# A minibinder against gamma-glutamylcyclotransferase

Our target is a gamma-glutamylcyclotransferase from Bacteroidota: MKQDQHHLFVYGSLRKGFHHAVHQYISKYFSFVCNGKIKGTLSDMGEYPAATPCEEEHYIIGELYVINNEDEFNWAIEQLDEYEGLFPEEDEGEKVLFQREMTTVFADTGDIKHAWVYWYNGDISGRPVIASGDVMQYIREKYKQST

We start from this 94-residue minibinder: DSEEEEFDKLIEYLRRELPDDEPPELLDELIDLVAKYRRGKISDEELREDLSKILRKLYRYIRRKFPDFGQRRDVVATILLIMIFVVALIERRR

This is the structural model for those sequences.
Amino acid sequence: MKQDQHHLFVYGSLRKGFHHAVHQYISKYFSFVCNGKIKGTLSDMGEYPAATPCEEEHYIIGELYVINNEDEFNWAIEQLDEYEGLFPEEDEGEKVLFQREMTTVFADTGDIKHAWVYWYNGDISGRPVIASGDVMQYIREKYKQST
Amino acid sequence: DSEEEEFDKLIEYLRRELPDDEPPELLDELIDLVAKYRRGKISDEELREDLSKILRKLYRYIRRKFPDFGQRRDVVATILLIMIFVVALIERRR
Repeated sequence: MKQDQHHLFVYGSLRKGFHHAVHQYISKYFSFVCNGKIKGTLSDMGEYPAATPCEEEHYIIGELYVINNEDEFNWAIEQLDEYEGLFPEEDEGEKVLFQREMTTVFADTGDIKHAWVYWYNGDISGRPVIASGDVMQYIREKYKQST
Repeated sequence: DSEEEEFDKLIEYLRRELPDDEPPELLDELIDLVAKYRRGKISDEELREDLSKILRKLYRYIRRKFPDFGQRRDVVATILLIMIFVVALIERRR
């Protein structure tokens, strides 16, 4: 039986369809559980979306995964931490790009789950908000507008 | 061997995208690590541990050289692909 501590919720660069190579890594170590959402504001940082916590009715659309082999979780998540720019022992300030925290996930199944989420640790001032909370929808809309 | 060819392509991509001044040593260490494993000189556990150390150094190097680290996720993603390749070497022995 797998514990919530081995769940990962992805909404951006790690999400299926955003970046094939990165998602290939996700598929290697994790199995898809369900679609869902988390409470937060999603912003367009250019090359990647960034989630920040919010108090209000904003939701971020994403995918819930669980580790295939619990013994591999620490190793697998460490590489994702590096990819997301986490250097906790060597970063003493604002160099940390994302932080990973356990977050409440509202699963499309109706269940309440908990999963690790990468939260943006930088400044979102002046950045476009992705109002739908869905980066894949946003990319499709942005592509249509730039033709 | 198509997997060896793919590994070489990933290494070549990093050589082209990274500045020429310091990281070649890290890429050479990675190539050497894979060669040692293929020759049976190190265990599965040693491969995983040494790979993690080399990749961490590469991540740090990229972060230092690209002040807008988030904008070069394409380079960082290549490191994840290299890790998938190396781990697959362990799985083929099973």

Binder helices 3 and 4 lie across a target surface that mixes aromatic residues, including Tyr25, Trp75 and Tyr83, with acidic ones, including Glu78, Glu82 and Glu84. Every structure and every shift in binding that follows is a prediction, with nothing measured. We compare each variant with the reference, the best design so far.

## Around target Trp75 and His19

We begin with p.Pro19Asn and p.Arg48Met, which together probably boost affinity, per the model. Binder position 19 sits in a loop and makes no lasting target contact with either residue. In helix 3, Met48 rests against target Trp75, as the arginine did. An uncharged, flexible side chain may suit that ring better, but we cannot separate the two changes. Both enter the reference.

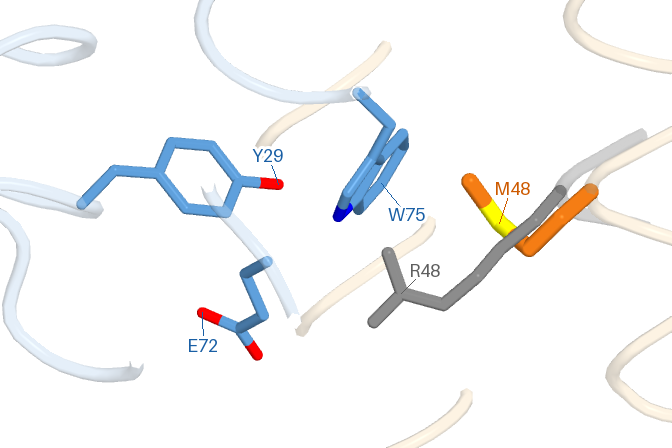
Here is p.Arg48Met near target Tyr29, Glu72 and Trp75, with the old side chain gray, the new one orange and target residues blue. In every panel, a dashed line is a polar contact in that particular model; the text follows the consensus of the predictions, so the two can differ.

After p.Asp74Glu, predicted binding is better than that of the reference. In binder helix 4, the aspartate only grazes target His19, whereas glutamate forms a hydrogen bond with it. The charge is the same, so the extra carbon of reach is the likely benefit, although contacts also shift elsewhere. We carry Glu74 forward.

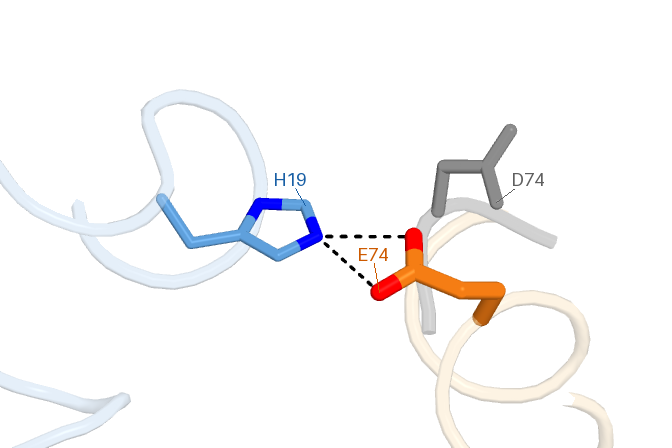
This is p.Asp74Glu with target His19.

## Around target Glu47, Tyr48 and Glu84

With p.Gly70Phe, modelled binding moves neither up nor down to any clear degree. The new ring in helix 4 lies against target Glu47, which glycine hardly reaches, while binder Arg63 and Arg64 lose contacts with target Phe87 and Glu89. Hydrophobic bulk beside an acidic residue apparently offers little. We keep the glycine.

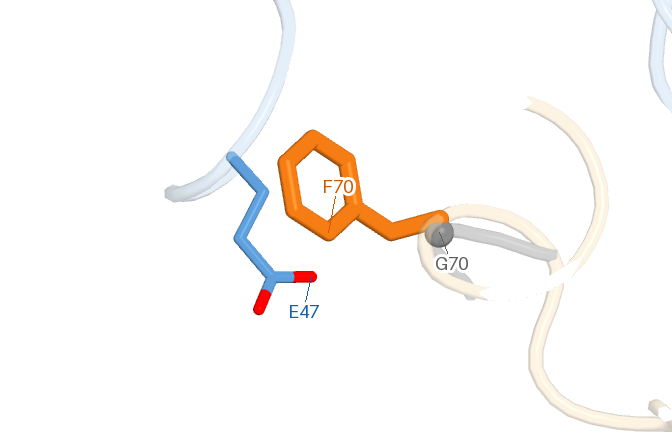
We see p.Gly70Phe beside target Glu47.

The variant carrying p.Phe69Arg and p.Leu81Ile is predicted to bind far less strongly than the reference. Both positions are in helix 4. Binder Phe69 nestles among target Tyr48, Glu84, Leu97 and Phe98; arginine retains only Leu97 and adds a hydrogen bond to the backbone of target Lys95. Binder Ile81 touches target Ala21 and Gln24 just as leucine does, so suspicion falls on the lost ring. Neither change stays.

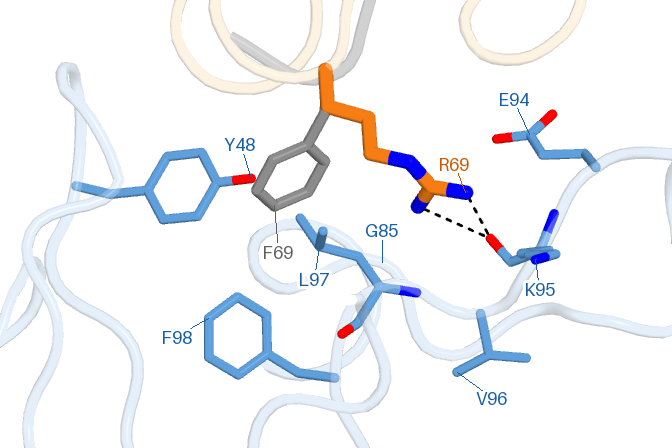
The view shows p.Phe69Arg with target Tyr48, Lys95, Leu97 and Phe98.

Per the model, p.Phe69Arg with p.Arg73Lys probably lowers affinity a great deal. This time binder Arg69 lies against target Tyr48, Leu97 and Phe98 and forms a salt bridge with Glu84, yet it may be a poor substitute for a nonpolar ring. One helical turn along, binder Arg73 hydrogen-bonds to target Ser13, leans on Tyr83 and pairs with Glu84. Lysine, lacking arginine's broad, flat tip, keeps none of these firmly. Either change could be costly, and we drop both.

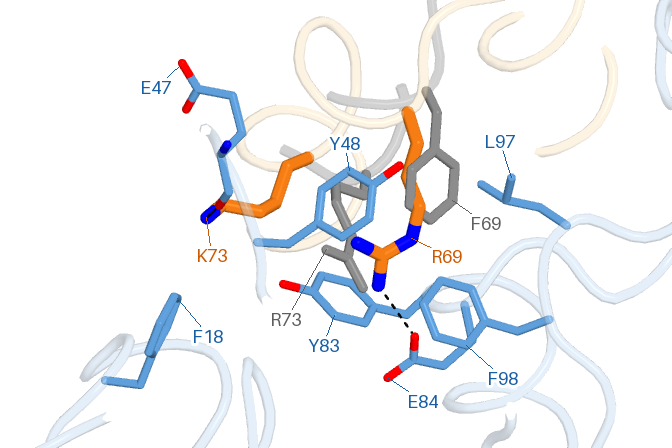
Here p.Phe69Arg and p.Arg73Lys appear with target Tyr48, Tyr83, Glu84, Leu97 and Phe98.

## The target's Trp75 and Tyr25 helices

Expected binding after p.Ser52Arg is much worse than that of the reference. Serine, in helix 3, only brushes target Trp75. Arginine presses against that ring and gains a salt bridge with target Glu78, which looks attractive. However, binder Leu55, Arg64 and Val76 lose their hold on target Trp75, Glu89 and Glu82, respectively. Perhaps the long side chain keeps the helices from settling. Serine stays.

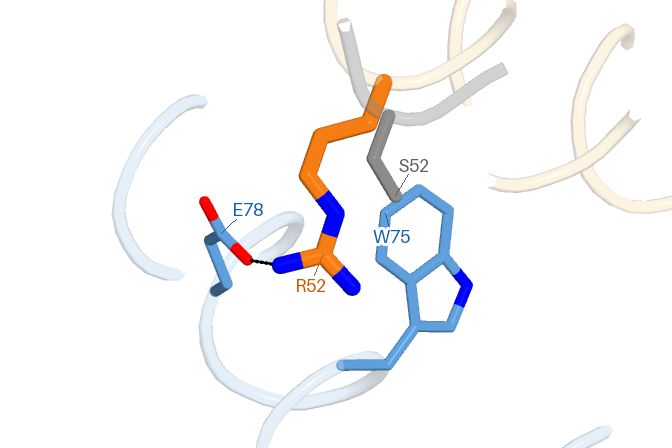
This is p.Ser52Arg with target Trp75 and Glu78.

Modelled binding holds about level after p.Leu81Ile and p.Ile84Val, both in helix 4. Binder Ile81 preserves the contacts with target Ala21 and Gln24, while the shorter Val84 keeps target Tyr25 and trades Gln24 for Lys28. This patch seems to accept similar aliphatic side chains, which strengthens the case against Arg69 in the earlier pairing with Ile81. The reference is unchanged.

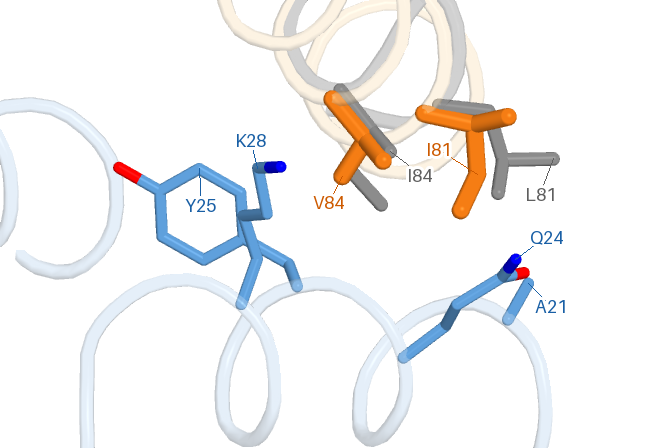
We see p.Leu81Ile and p.Ile84Val with target Ala21, Gln24, Tyr25 and Lys28.

## From target Tyr83 to His19 and Lys28

Combining p.Ser52Arg and p.Arg73Lys gives a variant predicted to bind much less strongly than the reference. No reliable bound arrangement emerges, so we cannot say what becomes of binder Arg73's contacts with target Ser13, Tyr83 and Glu84. Since Arg52 is already damaging alone, we learn little about the lysine. We discard the pair.

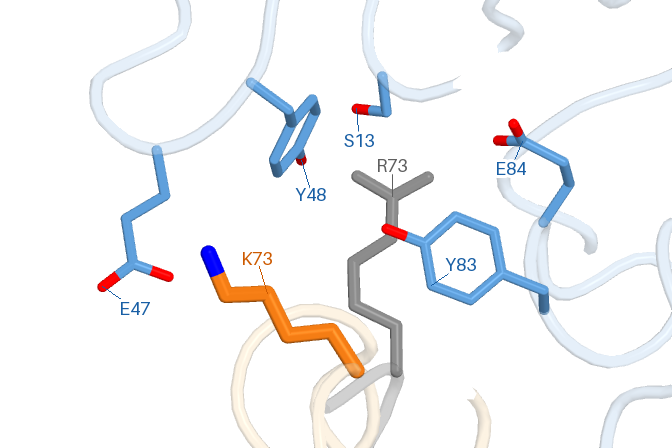
The view shows p.Arg73Lys, laid onto the earlier design's pose, with target Ser13, Tyr83 and Glu84.

The model says that p.Arg64Lys with p.Ala77Phe probably cuts affinity sharply. In helix 3, lysine gives up the packing and salt bridge that Arg64 makes with target Glu89. In helix 4, alanine sits lightly by target His19, Val22 and Tyr83. Phenylalanine pushes against His19, Ala21 and Val22, and binder Glu74 loses its hydrogen bond to His19. Crowding, the missing salt bridge or both could be responsible. Neither change is kept.

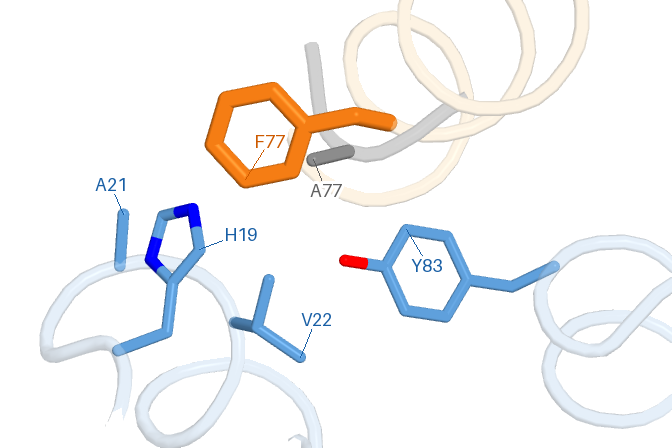
Here is p.Ala77Phe among target His19, Ala21, Val22 and Tyr83.

After p.Phe69Trp and p.Glu91Asp, computed binding is worse than that of the reference. Binder Trp69 still meets target Tyr48, Glu84 and Leu97 and adds a hydrogen bond to the backbone of Tyr83, but loses Phe98. Further down helix 4, Asp91 preserves the salt bridge with target Lys28. Phenylalanine may simply fit its pocket better than either replacement, though the shorter acid could contribute. We keep Phe69 and Glu91.

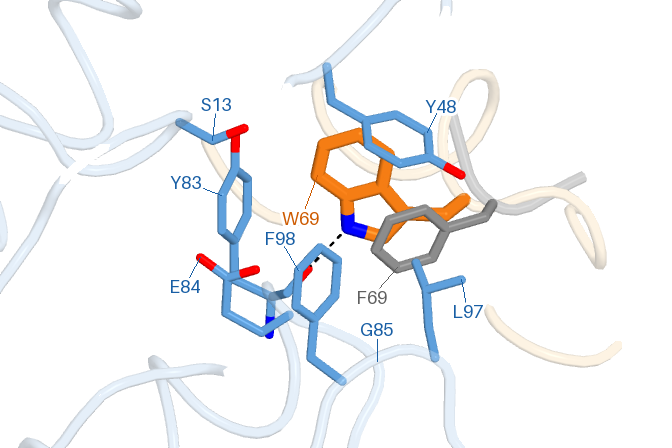
This is p.Phe69Trp with target Tyr48, Tyr83, Glu84, Leu97 and Phe98.

## Between target Tyr25 and Trp75

With p.Tyr61Phe and p.Met83Ile, modelled binding moves upward. Binder position 61, in helix 3, has no persistent target contact before or after. In helix 4, the reference's Met83 touches only target Trp75, whereas isoleucine also meets Tyr25, Tyr29 and Gln79. Binder Ser52 now rests on Trp75 too. A compact, branched side chain plausibly fills this aromatic hollow better, although we never see Ile83 without Phe61. Both join the reference.

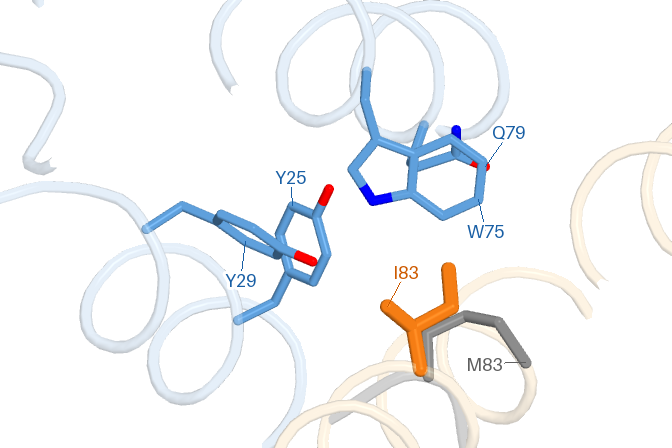
We see p.Met83Ile among target Tyr25, Tyr29, Trp75 and Gln79.

The variant with p.Ser52Trp and p.Gly70Ala is expected to bind far less strongly than the reference. In that reference, binder Ser52 lies against target Trp75 and Gly70 scarcely meets target Glu47; the variant yields no dependable complex to inspect. Position 70 tolerates phenylalanine in an earlier reference, so the likelier culprit is tryptophan, a second large residue at position 52. We retain neither change.

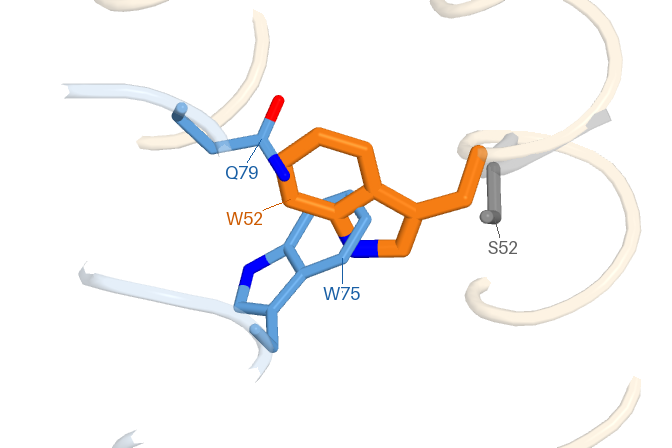
The view shows p.Ser52Trp, laid onto the earlier design's pose, with target Trp75 and Gln79.

## Along target Glu78 to Tyr83

Per the model, p.Val76Ile probably leaves affinity about where it is. Valine and isoleucine in binder helix 4 both sit against target Glu82 and Tyr83. The extra carbon finds no new partner, which may be why it adds nothing evident. Valine stays.

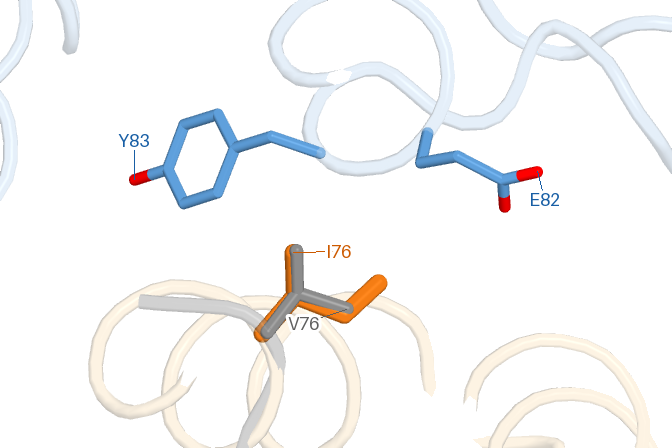
Here is p.Val76Ile with target Glu82 and Tyr83.

Predicted binding after p.Val76Tyr and p.Leu81Ala is worse than that of the reference. Binder Tyr76 touches the same target residues as valine, Glu82 and Tyr83, while Ala81 falls short of target Ala21, which leucine reaches. Contacts gained elsewhere, including binder Leu80 with target Val22, apparently do not compensate. The lost leucine is a plausible cause, but the bulky tyrosine may share the blame. We set both aside.

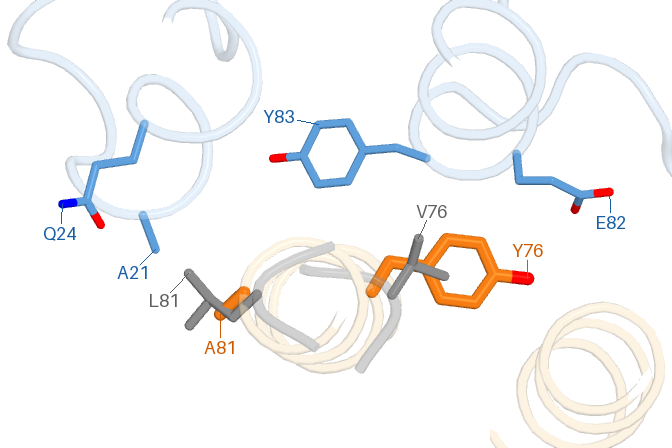
This shows p.Val76Tyr and p.Leu81Ala with target Ala21, Gln24, Glu82 and Tyr83.

With p.Arg56Lys and p.Glu91Ile, modelled binding moves steeply downward. In the reference, binder Arg56 in helix 3 forms a salt bridge with target Glu78, and binder Glu91 forms one with target Lys28. Lysine keeps its charge, but isoleucine cannot make such a pair. The variant's placement is too uncertain to tell us which change matters. Neither is adopted.

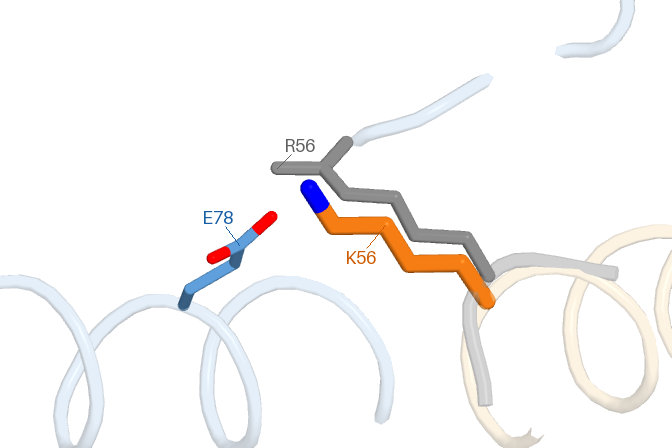
We see p.Arg56Lys, laid onto the earlier design's pose, with target Glu78.

## The whole interface

The best design carries p.Pro19Asn, p.Arg48Met, p.Tyr61Phe, p.Asp74Glu and p.Met83Ile. It is predicted to bind far better than the starting design, with a confidently modelled interface.

Its sequence is: DSEEEEFDKLIEYLRRELNDDEPPELLDELIDLVAKYRRGKISDEELMEDLSKILRKLYRFIRRKFPDFGQRREVVATILLIIIFVVALIERRR

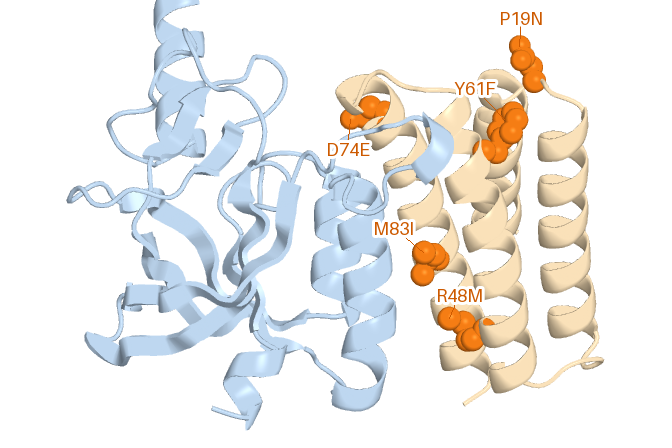
The whole final complex shows the target in pale blue, the binder in pale orange and side chains that differ from the start as orange spheres.

So what does this target want? The predictions favor an aliphatic face against its aromatic helices: binder Met48 and Leu51 on target Trp75, binder Ile83 among target Tyr25, Tyr29 and Trp75, and medium-sized hydrophobic residues at binder positions 76, 80, 81 and 84. They also favor phenylalanine at binder position 69, against target Tyr48, Leu97 and Phe98.

Around that core, they favor polar side chains with enough reach, most clearly binder Glu74 for target His19. The best design also pairs binder Arg73 with target Glu84, binder Arg56 with target Glu78, and binder Glu91 with target Lys28.

They argue against a large residue at binder position 52. More tentatively, since these changes come in pairs, they discourage replacing Phe69, enlarging Ala77, trimming Leu81 to alanine, removing the charge at 91, or swapping interface arginines for lysine. An added contact is not enough here: the predictions favor side chains that fit while leaving the rest of the interface well seated.